Computational notebook: an antibody Fv against a ribosomal subunit interface protein

The antibody covered a surface where a strand, a loop and the start of a helix meet on the target, the ribosomal subunit interface protein from Flavobacteriia. This surface mixes exposed backbone, a few greasy side chains, and charges of both signs. Every structure and every verdict on binding below was computed, not measured, so whether any of these designs really binds is unknown.

Target sequence: MNIQIQAVNFNADKKLVKLIEDKIQSLTRYYDRIVGAEVYLKVQKTSEKNNKSVDLKISIPGKDPVVKKTSNTFEDALLQAISAMKNNLKRLKEKQRE

Starting design, heavy chain then light chain: VH: QVQLVQSGAEVKKPGSSVKVSCKASGGSVYNGYISWVRQAPGQGLEWMGGIIPVLGRINYAQKFQGRVTITADESTSTAYMELSSLRSEDTAVYYCARGLPNGVAPYGFVIWGQGTMVTVSS VL: DIQMTQSPSTLSASVGDRVTITCRASQSISSDLAWYQQKPGKAPKLLIYKASTLQSGVPSRFSGSGSGTEFTLTISSLQPDDFATYYCQQDYSDLYTFGGGTKVEIK

Modelled complex:
Amino acid sequence: MNIQIQAVNFNADKKLVKLIEDKIQSLTRYYDRIVGAEVYLKVQKTSEKNNKSVDLKISIPGKDPVVKKTSNTFEDALLQAISAMKNNLKRLKEKQRE
Amino acid sequence: QVQLVQSGAEVKKPGSSVKVSCKASGGSVYNGYISWVRQAPGQGLEWMGGIIPVLGRINYAQKFQGRVTITADESTSTAYMELSSLRSEDTAVYYCARGLPNGVAPYGFVIWGQGTMVTVSS
Amino acid sequence: DIQMTQSPSTLSASVGDRVTITCRASQSISSDLAWYQQKPGKAPKLLIYKASTLQSGVPSRFSGSGSGTEFTLTISSLQPDDFATYYCQQDYSDLYTFGGGTKVEIK
């Protein structure tokens, strides 16, 4: 699986990148034909809480489901995005059996 | 263009502490990776630790764990390295350094401060 | 910590020579290696990152190669400005380490 990660206007460290890769790889348990993933990490310019966003796009044959989550940390936003994407992929797999 | 300007040279006694500042001009310390590297006279480069303020991430080399504290102040665009319980072996030039402000993982340290000589003698 | 071992520690060469410096990692670091040049009294200067990518403004006579545990820095034709000490540095982990350095001296 090809995983592309972009950090917009900040530096992501190796610990964060490794977490992203591991969580995306875990999605193969729910859909076995994942071709690739694109992840965009952003810090919004406000000084308020919940300013770290994760945009996750999963590429599968014929469709590219997308989720976006924002939280106080990238780690938490990522976990929320993975949970939402897991549910999307399960639903898509069930429809393909119908 | 980002520049890193460090505080001036210091002479310290054994057992005291030193706090070296690193001010970023033409950019911010909040989004970037700031590292501290030292070099004793005639010796090689030694990474001490670093900080990425936006991630809340601080890492210390094991050798300095417990003696080094690295912080950043976004309002003044300044990073700090404090080394406590100084010994003569801590006599060195101390550098701050960073990669470019964008990207996944640093691509090496592109921007370096001018260095701060810290001399520890009785 | 990932240990980085450079060789040789000192190298004597003449202008025009091809110079090769090696760096070995204690574990695989993929291609996450940088090379620096340092002259006396100056801060280090980044030459190469990601094992083989030349930093902007660095002369093309510098090149890097390797992956995994073995890496080389090559200067194809040594110039007077190239007499300096060279360091490798891994950034595979968030606990960076430098090699011990290689001093390139006039023969």

Residues are numbered sequentially along each chain. On the target, Phe10 and Phe74 offered aromatic surface, Asp13 and Glu75 negative charge, and Lys14, Lys15 and Lys18 positive charge. In the starting model the heavy chain covered the loop from Asn9 to Asp13 and the light chain sat beside the lysines. Each round below changed the parent, meaning the best design so far.

Round 1. The replacement was p.Tyr107Phe in heavy CDR-H3. It came out ahead of the parent, the starting design, in the prediction and became the new parent. Tyr107 had made no steady contact with the target, whereas Phe107 packed against target Asn11. The less polar ring may suit this spot better, although a few contacts elsewhere were lost, including a light Asp91 backbone hydrogen bond to target Lys14.

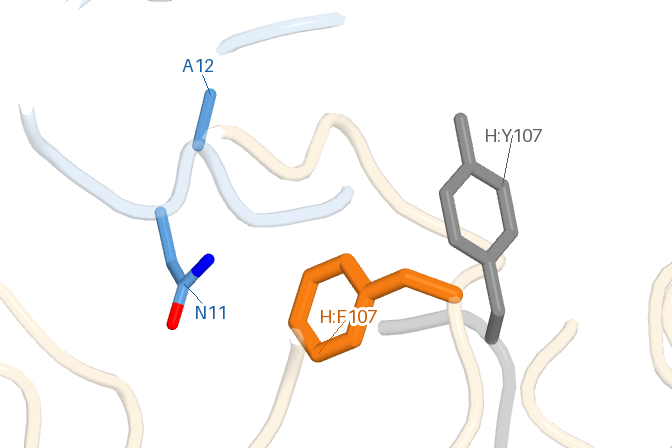
Heavy p.Tyr107Phe near target Asn11 and Ala12, with the old side chain in gray, the new one in orange and the target's residues in blue. Only one of the repeated predictions is pictured each time, with dashes for its possible hydrogen bonds; some don't hold up in repeat predictions, and the text doesn't count them.

Round 2. Three heavy-chain replacements were made together: p.Asn31Phe and p.Tyr33Phe in CDR-H1 and p.Arg57Pro in CDR-H2. The variant was predicted to bind far more weakly, and the parent was kept. Asn31 had hydrogen-bonded to the Asn9 backbone, and Arg57 had formed salt bridges with target Asp13 and Glu75. None of the three new side chains was placed reliably. Losing the arginine's positive charge probably hurt, but the shares of the three changes cannot be separated.

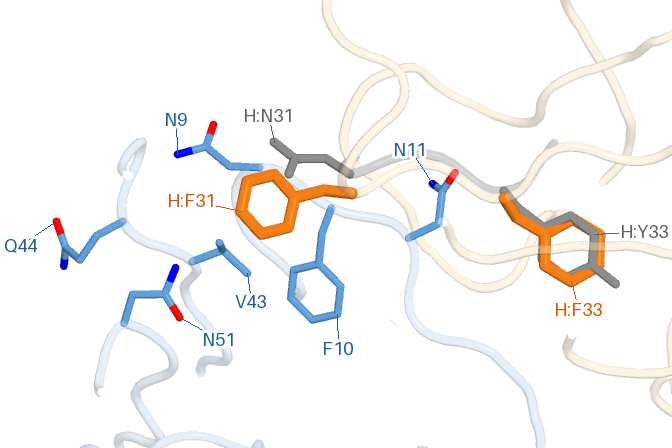
Heavy p.Asn31Phe and p.Tyr33Phe, laid onto the earlier design's pose, near target Asn9, Phe10, Asn11, Val43, Gln44 and Asn51.

Round 3. Heavy p.Leu55Gln, in CDR-H2, was expected to be a much weaker binder, so the parent stayed. Leu55 had rested against target Phe10, Leu16 and Phe74, a wholly nonpolar group. The model could not settle Gln55 in a trustworthy position. A polar amide is a poor match for such greasy neighbors, which is the likely reason for the drop.

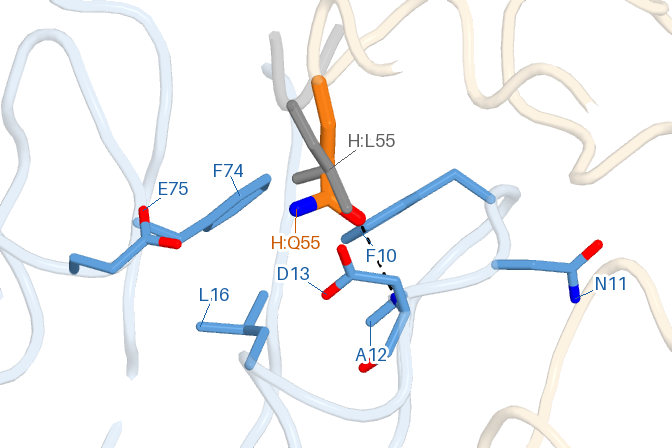
Heavy p.Leu55Gln near target Phe10, Asn11, Ala12, Asp13, Leu16, Phe74 and Glu75.

Round 4. In light CDR-L3, p.Asp94Leu was predicted to be strongly deleterious, and the parent was retained. The Asp94 side chain had hydrogen-bonded to the backbone of target Lys14 and Lys15 and packed on Asp13 and Lys14, despite the like charge of Asp13 nearby. Leu94 had no dependable placement. Leucine can neither form those hydrogen bonds nor offer negative charge to the lysines, which plausibly explains the loss.

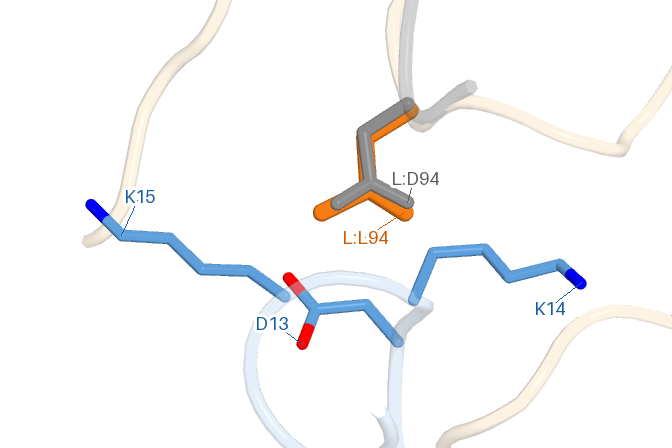
Light p.Asp94Leu, laid onto the earlier design's pose, near target Asp13, Lys14 and Lys15.

Round 5. With heavy p.Ile52Asn, in CDR-H2, the design was a better predicted binder and replaced the parent. Ile52 had only packed on target Asp13; the Asn52 side chain hydrogen-bonded to the backbone of target Asn11. That new polar contact, impossible for isoleucine's side chain, is the likely source of the gain. It outweighed the loss of two heavy Asn31 contacts, one with Phe10 and one with Asn11.

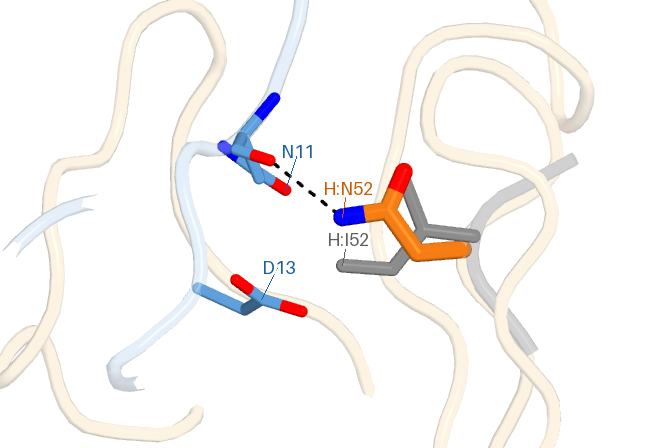
Heavy p.Ile52Asn near target Asn11 and Asp13.

Round 6. Heavy p.Gly103Met, in CDR-H3, fell behind the round 5 parent in the prediction and was not carried forward. Gly103 had shared a backbone-to-backbone hydrogen bond with target Ala12; in the variant, the backbone of Met103 bonded to Asn11 instead. Contacts shifted elsewhere too, with Leu55 leaving Phe10 and Val104 leaving Ala7. The bulkier side chain may have disturbed this close backbone pairing.

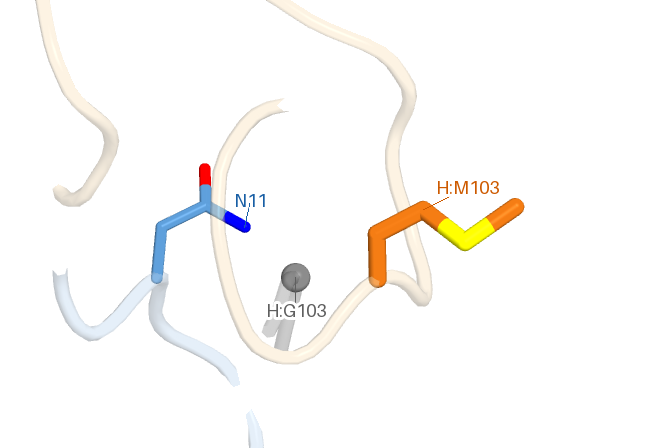
Heavy p.Gly103Met near target Asn11.

Round 7. Heavy p.Val54Ala, in CDR-H2, was predicted to bind more weakly than the same parent, which remained in place. Val54 had packed on target Phe10 and Val43, while Ala54 kept only Phe10. The smaller side chain probably left nonpolar surface uncovered. Light Asp94 also lost its packing on Asp13 and its hydrogen bond to the Lys14 backbone.

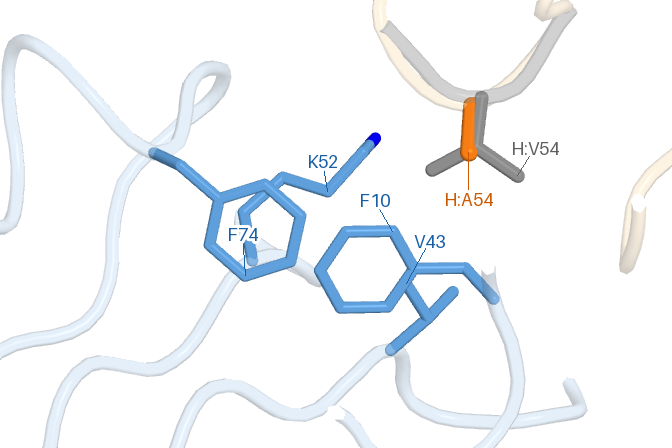
Heavy p.Val54Ala near target Phe10, Val43, Lys52 and Phe74.

Round 8. Three heavy-chain replacements were combined: p.Tyr30Trp in CDR-H1, and p.Gly99Pro and p.Gly103Met in CDR-H3. Together they were predicted to be beneficial, and all three entered the new parent. Residue 30 made no steady contact before or after. Pro99 packed on target Asn11, where Gly99 had only grazed it, and Met103 kept the backbone pairing with Ala12 while adding a backbone bond to Asn11. Since p.Gly103Met alone had done worse in round 6, the gain seems to depend on its partners, though which one is unresolved here.

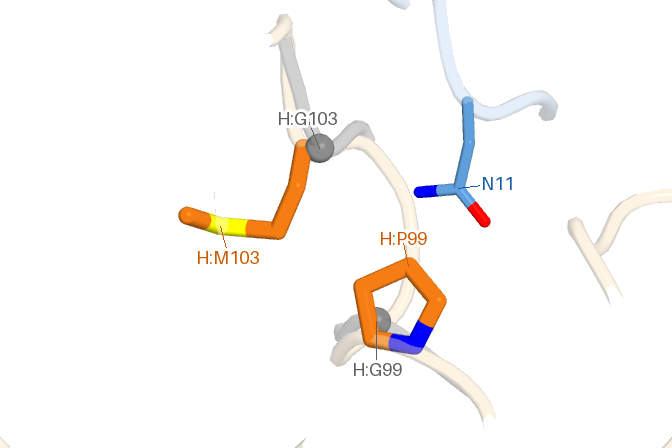
Heavy p.Gly103Met and p.Gly99Pro near target Asn11.

Round 9. Light p.Asp94Trp was a far poorer predicted binder than the round 8 parent, which was kept. Asp94 had again held the Lys14 and Lys15 backbone through hydrogen bonds; Trp94 made only slight contact with Lys15. As with leucine in round 4, the negative charge was gone, and a large aromatic ring did not make up for it.

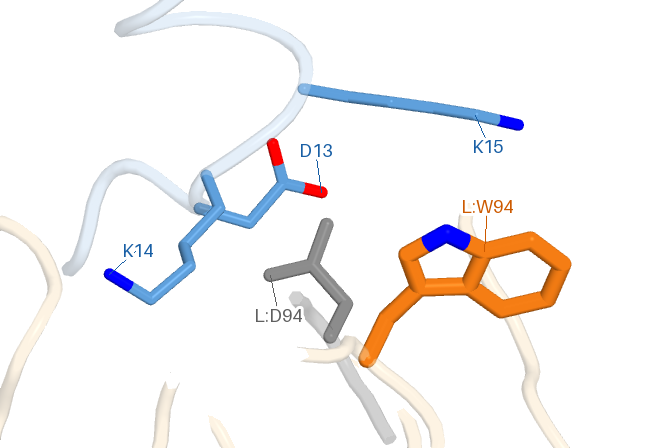
Light p.Asp94Trp near target Asp13, Lys14 and Lys15.

Round 10. Heavy p.Asn31Gly, in CDR-H1, was predicted to be neutral, and the parent was left unchanged. By this stage Asn31 only brushed target Asn9, Phe10 and Asn11, and Gly31 did the same. With so little contact at stake, a small effect is unsurprising. The light Tyr92 backbone hydrogen bond to target Lys18 was lost without a clear penalty.

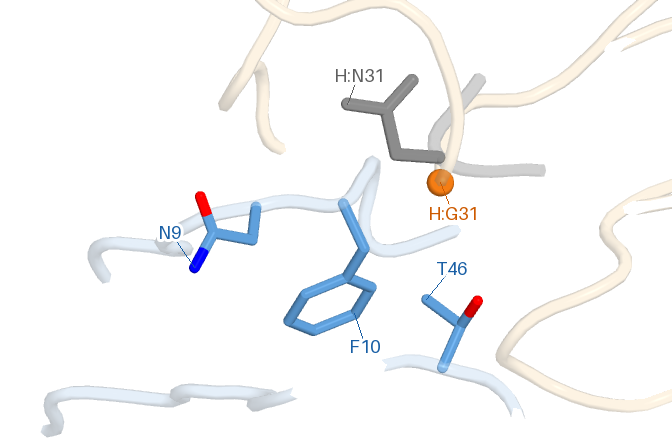
Heavy p.Asn31Gly near target Asn9, Phe10 and Thr46.

Round 11. Heavy p.Asn102His, in CDR-H3, was expected to be a far weaker binder, and the parent held. The Asn102 side chain had hydrogen-bonded to the Asn9 backbone and packed on target Val8. His102 did neither, making only faint contact with Ala7, Phe10 and Asn11. The larger ring probably could not take over the compact amide's role.

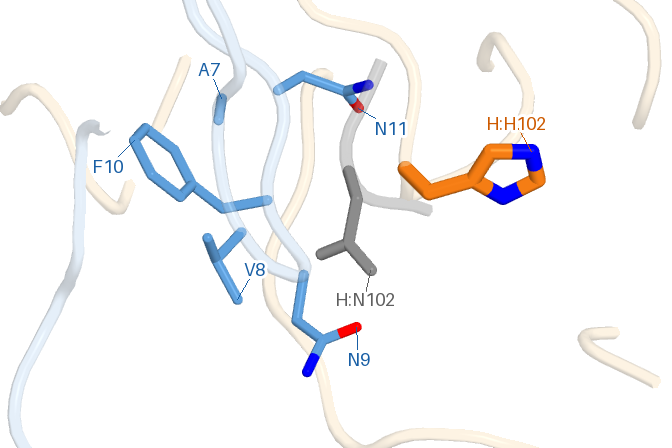
Heavy p.Asn102His near target Ala7, Val8, Asn9, Phe10 and Asn11.

Round 12. Light p.Asp32Tyr, in CDR-L1, came out far behind in the prediction and was dropped. Asp32 had formed a salt bridge with target Lys14, and Tyr32 found no well-defined position. Tyrosine carries no negative charge to pair with the lysine, so loss of that attraction is the simplest explanation.

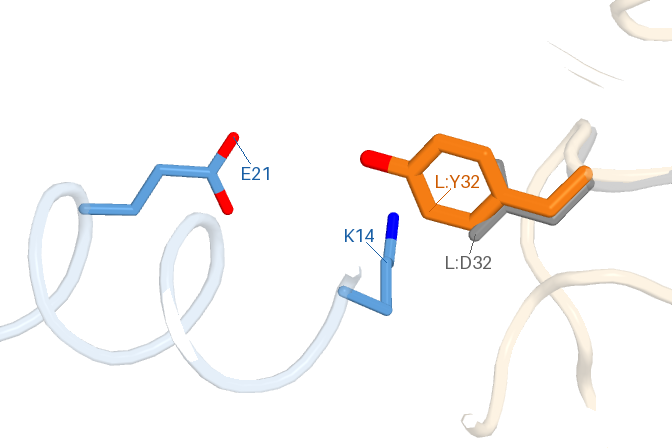
Light p.Asp32Tyr, laid onto the earlier design's pose, near target Lys14 and Glu21.

Round 13. Light p.Tyr92Leu, in CDR-L3, was predicted to bind more weakly, so the parent stood. Tyr92 had packed on target Lys18 and bonded to it through its backbone; Leu92 kept no steady contact. Leucine's smaller, non-aromatic side chain may cover the long lysine less well. Heavy Val54, Leu55 and Asn102 each lost a contact as well, so the cause may not be purely local.

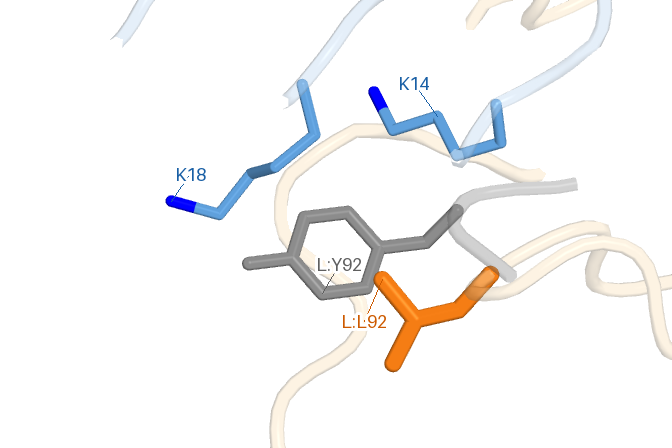
Light p.Tyr92Leu near target Lys14 and Lys18.

Round 14. The heavy chain received p.Trp30Tyr in CDR-H1 together with p.Met103Leu and p.Pro106Ile in CDR-H3. The trio was predicted to be strongly deleterious, and none of it was carried forward. Tyr30 gained packing on target Thr46 and Ile106 on Asn11, but Leu103 lost the backbone bond to Asn11 that Met103 had made. Arg98 and Pro99 also let go of Asn11. Weakened hold on that residue may explain the result, but this round alone cannot assign blame.

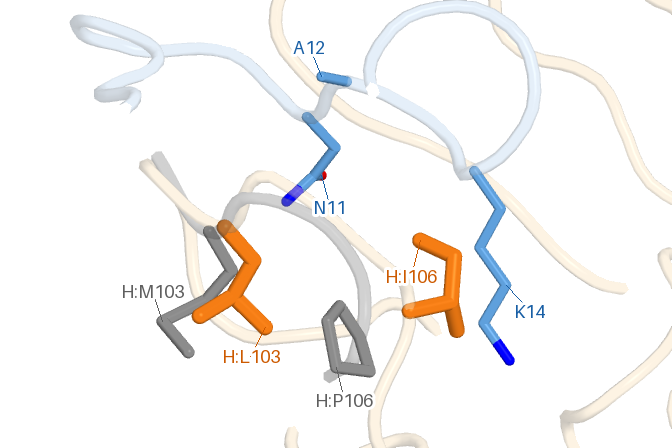
Heavy p.Met103Leu and p.Pro106Ile near target Asn11, Ala12 and Lys14.

Round 15. Heavy p.Trp30Tyr was tested by itself and was predicted to be neutral, leaving the parent as it was. Neither aromatic residue made steady contact with the target, which fits the flat result. It also suggests that the harm in round 14 came mainly from Leu103, Ile106 or the two together.

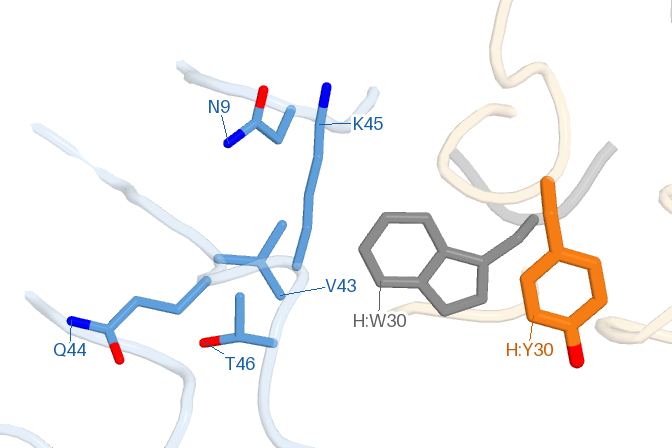
Heavy p.Trp30Tyr near target Asn9, Val43, Gln44, Lys45 and Thr46.

Round 16. Heavy p.Asn31Val was combined with light p.Tyr92Gln and p.Asp94Tyr. This variant was a much poorer predicted binder, and the parent was kept. Asn31 had made only light contact, but Tyr92 had covered Lys18 and Asp94 had bonded to the Lys14 and Lys15 backbone. None of the new side chains was positioned convincingly. Loss of the acid at 94 is a likely contributor, given rounds 4 and 9; the other two shares stay unknown.

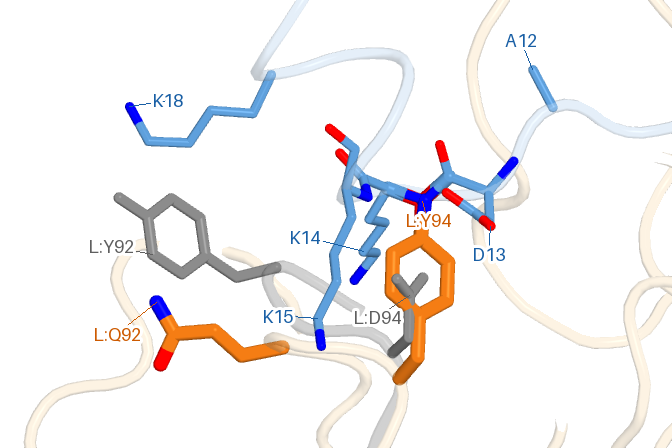
Light p.Asp94Tyr and p.Tyr92Gln near target Ala12, Asp13, Lys14, Lys15 and Lys18.

Round 17. Heavy p.Phe107Thr, in CDR-H3, was predicted to bind far more weakly than the parent, which again remained. Phe107 had only skimmed target Asn11 and Ala12, and Thr107 made no steady contact. Val54 lost Val43, Asn102 lost Val8, and Tyr92 lost its bond to Lys18. Those direct contacts look too slight to explain so large a drop; losing a nonpolar aromatic ring may have unsettled the surrounding loop.

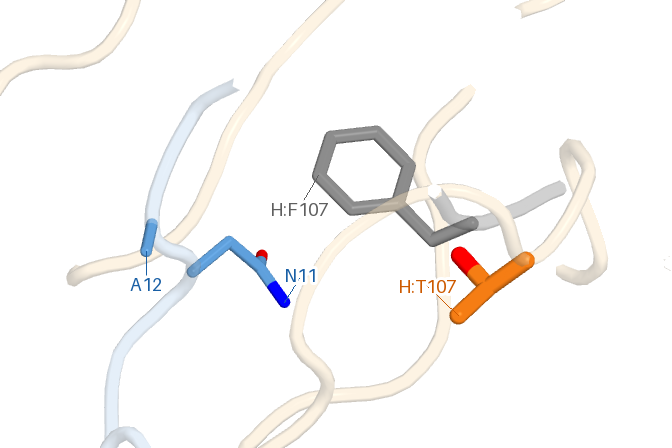
Heavy p.Phe107Thr near target Asn11 and Ala12.

The best design was therefore the round 8 parent, predicted to bind far more tightly than the starting design. It carried five heavy-chain replacements: p.Tyr30Trp, p.Ile52Asn, p.Gly99Pro, p.Gly103Met and p.Tyr107Phe.

Final design, heavy chain then light chain: VH: QVQLVQSGAEVKKPGSSVKVSCKASGGSVWNGYISWVRQAPGQGLEWMGGINPVLGRINYAQKFQGRVTITADESTSTAYMELSSLRSEDTAVYYCARPLPNMVAPFGFVIWGQGTMVTVSS VL: DIQMTQSPSTLSASVGDRVTITCRASQSISSDLAWYQQKPGKAPKLLIYKASTLQSGVPSRFSGSGSGTEFTLTISSLQPDDFATYYCQQDYSDLYTFGGGTKVEIK

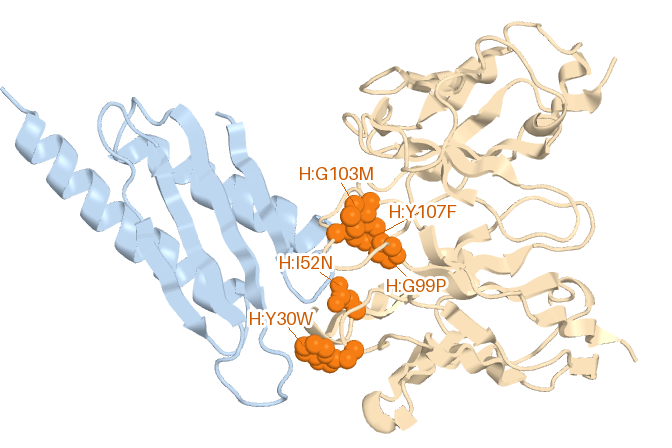
The whole final complex, with the target in pale blue, the binder in pale orange and the side chains that differ from the start as orange spheres.

What this target wants from a binder, as far as the predictions go, is a different chemistry for each part of its surface. Around target Phe10, Leu16, Phe74 and Val43, they favored nonpolar side chains: leucine at heavy 55, not glutamine, and valine at heavy 54, not the smaller alanine. Along the exposed backbone of Asn9 and Asn11, they favored compact amides, with asparagine at heavy 102 and heavy 52.

Beside the lysines, they favored acids on the light chain. Asp32 faced Lys14, and Asp94 held the Lys14 and Lys15 backbone; leucine and tryptophan each failed at 94 in the predictions, as did the combination containing tyrosine. Light Tyr92 was favored over leucine near Lys18. Heavy Arg57 suited Asp13 and Glu75 on charge grounds, but it was changed only alongside two other residues, so its own weight is unproven.

In CDR-H3, phenylalanine at 107 was favored over both tyrosine and threonine, even though its direct contacts were slight. Methionine at 103 was favored only in company with Pro99 and Trp30. Trp30 gave no clear advantage over tyrosine in the final setting, which points toward Pro99 as the helpful partner without proving it. Heavy 31 tolerated glycine and looks like a place of little consequence, at least for small residues.

The predictions advise against removing the light-chain acids, putting polar groups against the greasy patch, or trading a compact amide for a bulkier ring where it meets the backbone.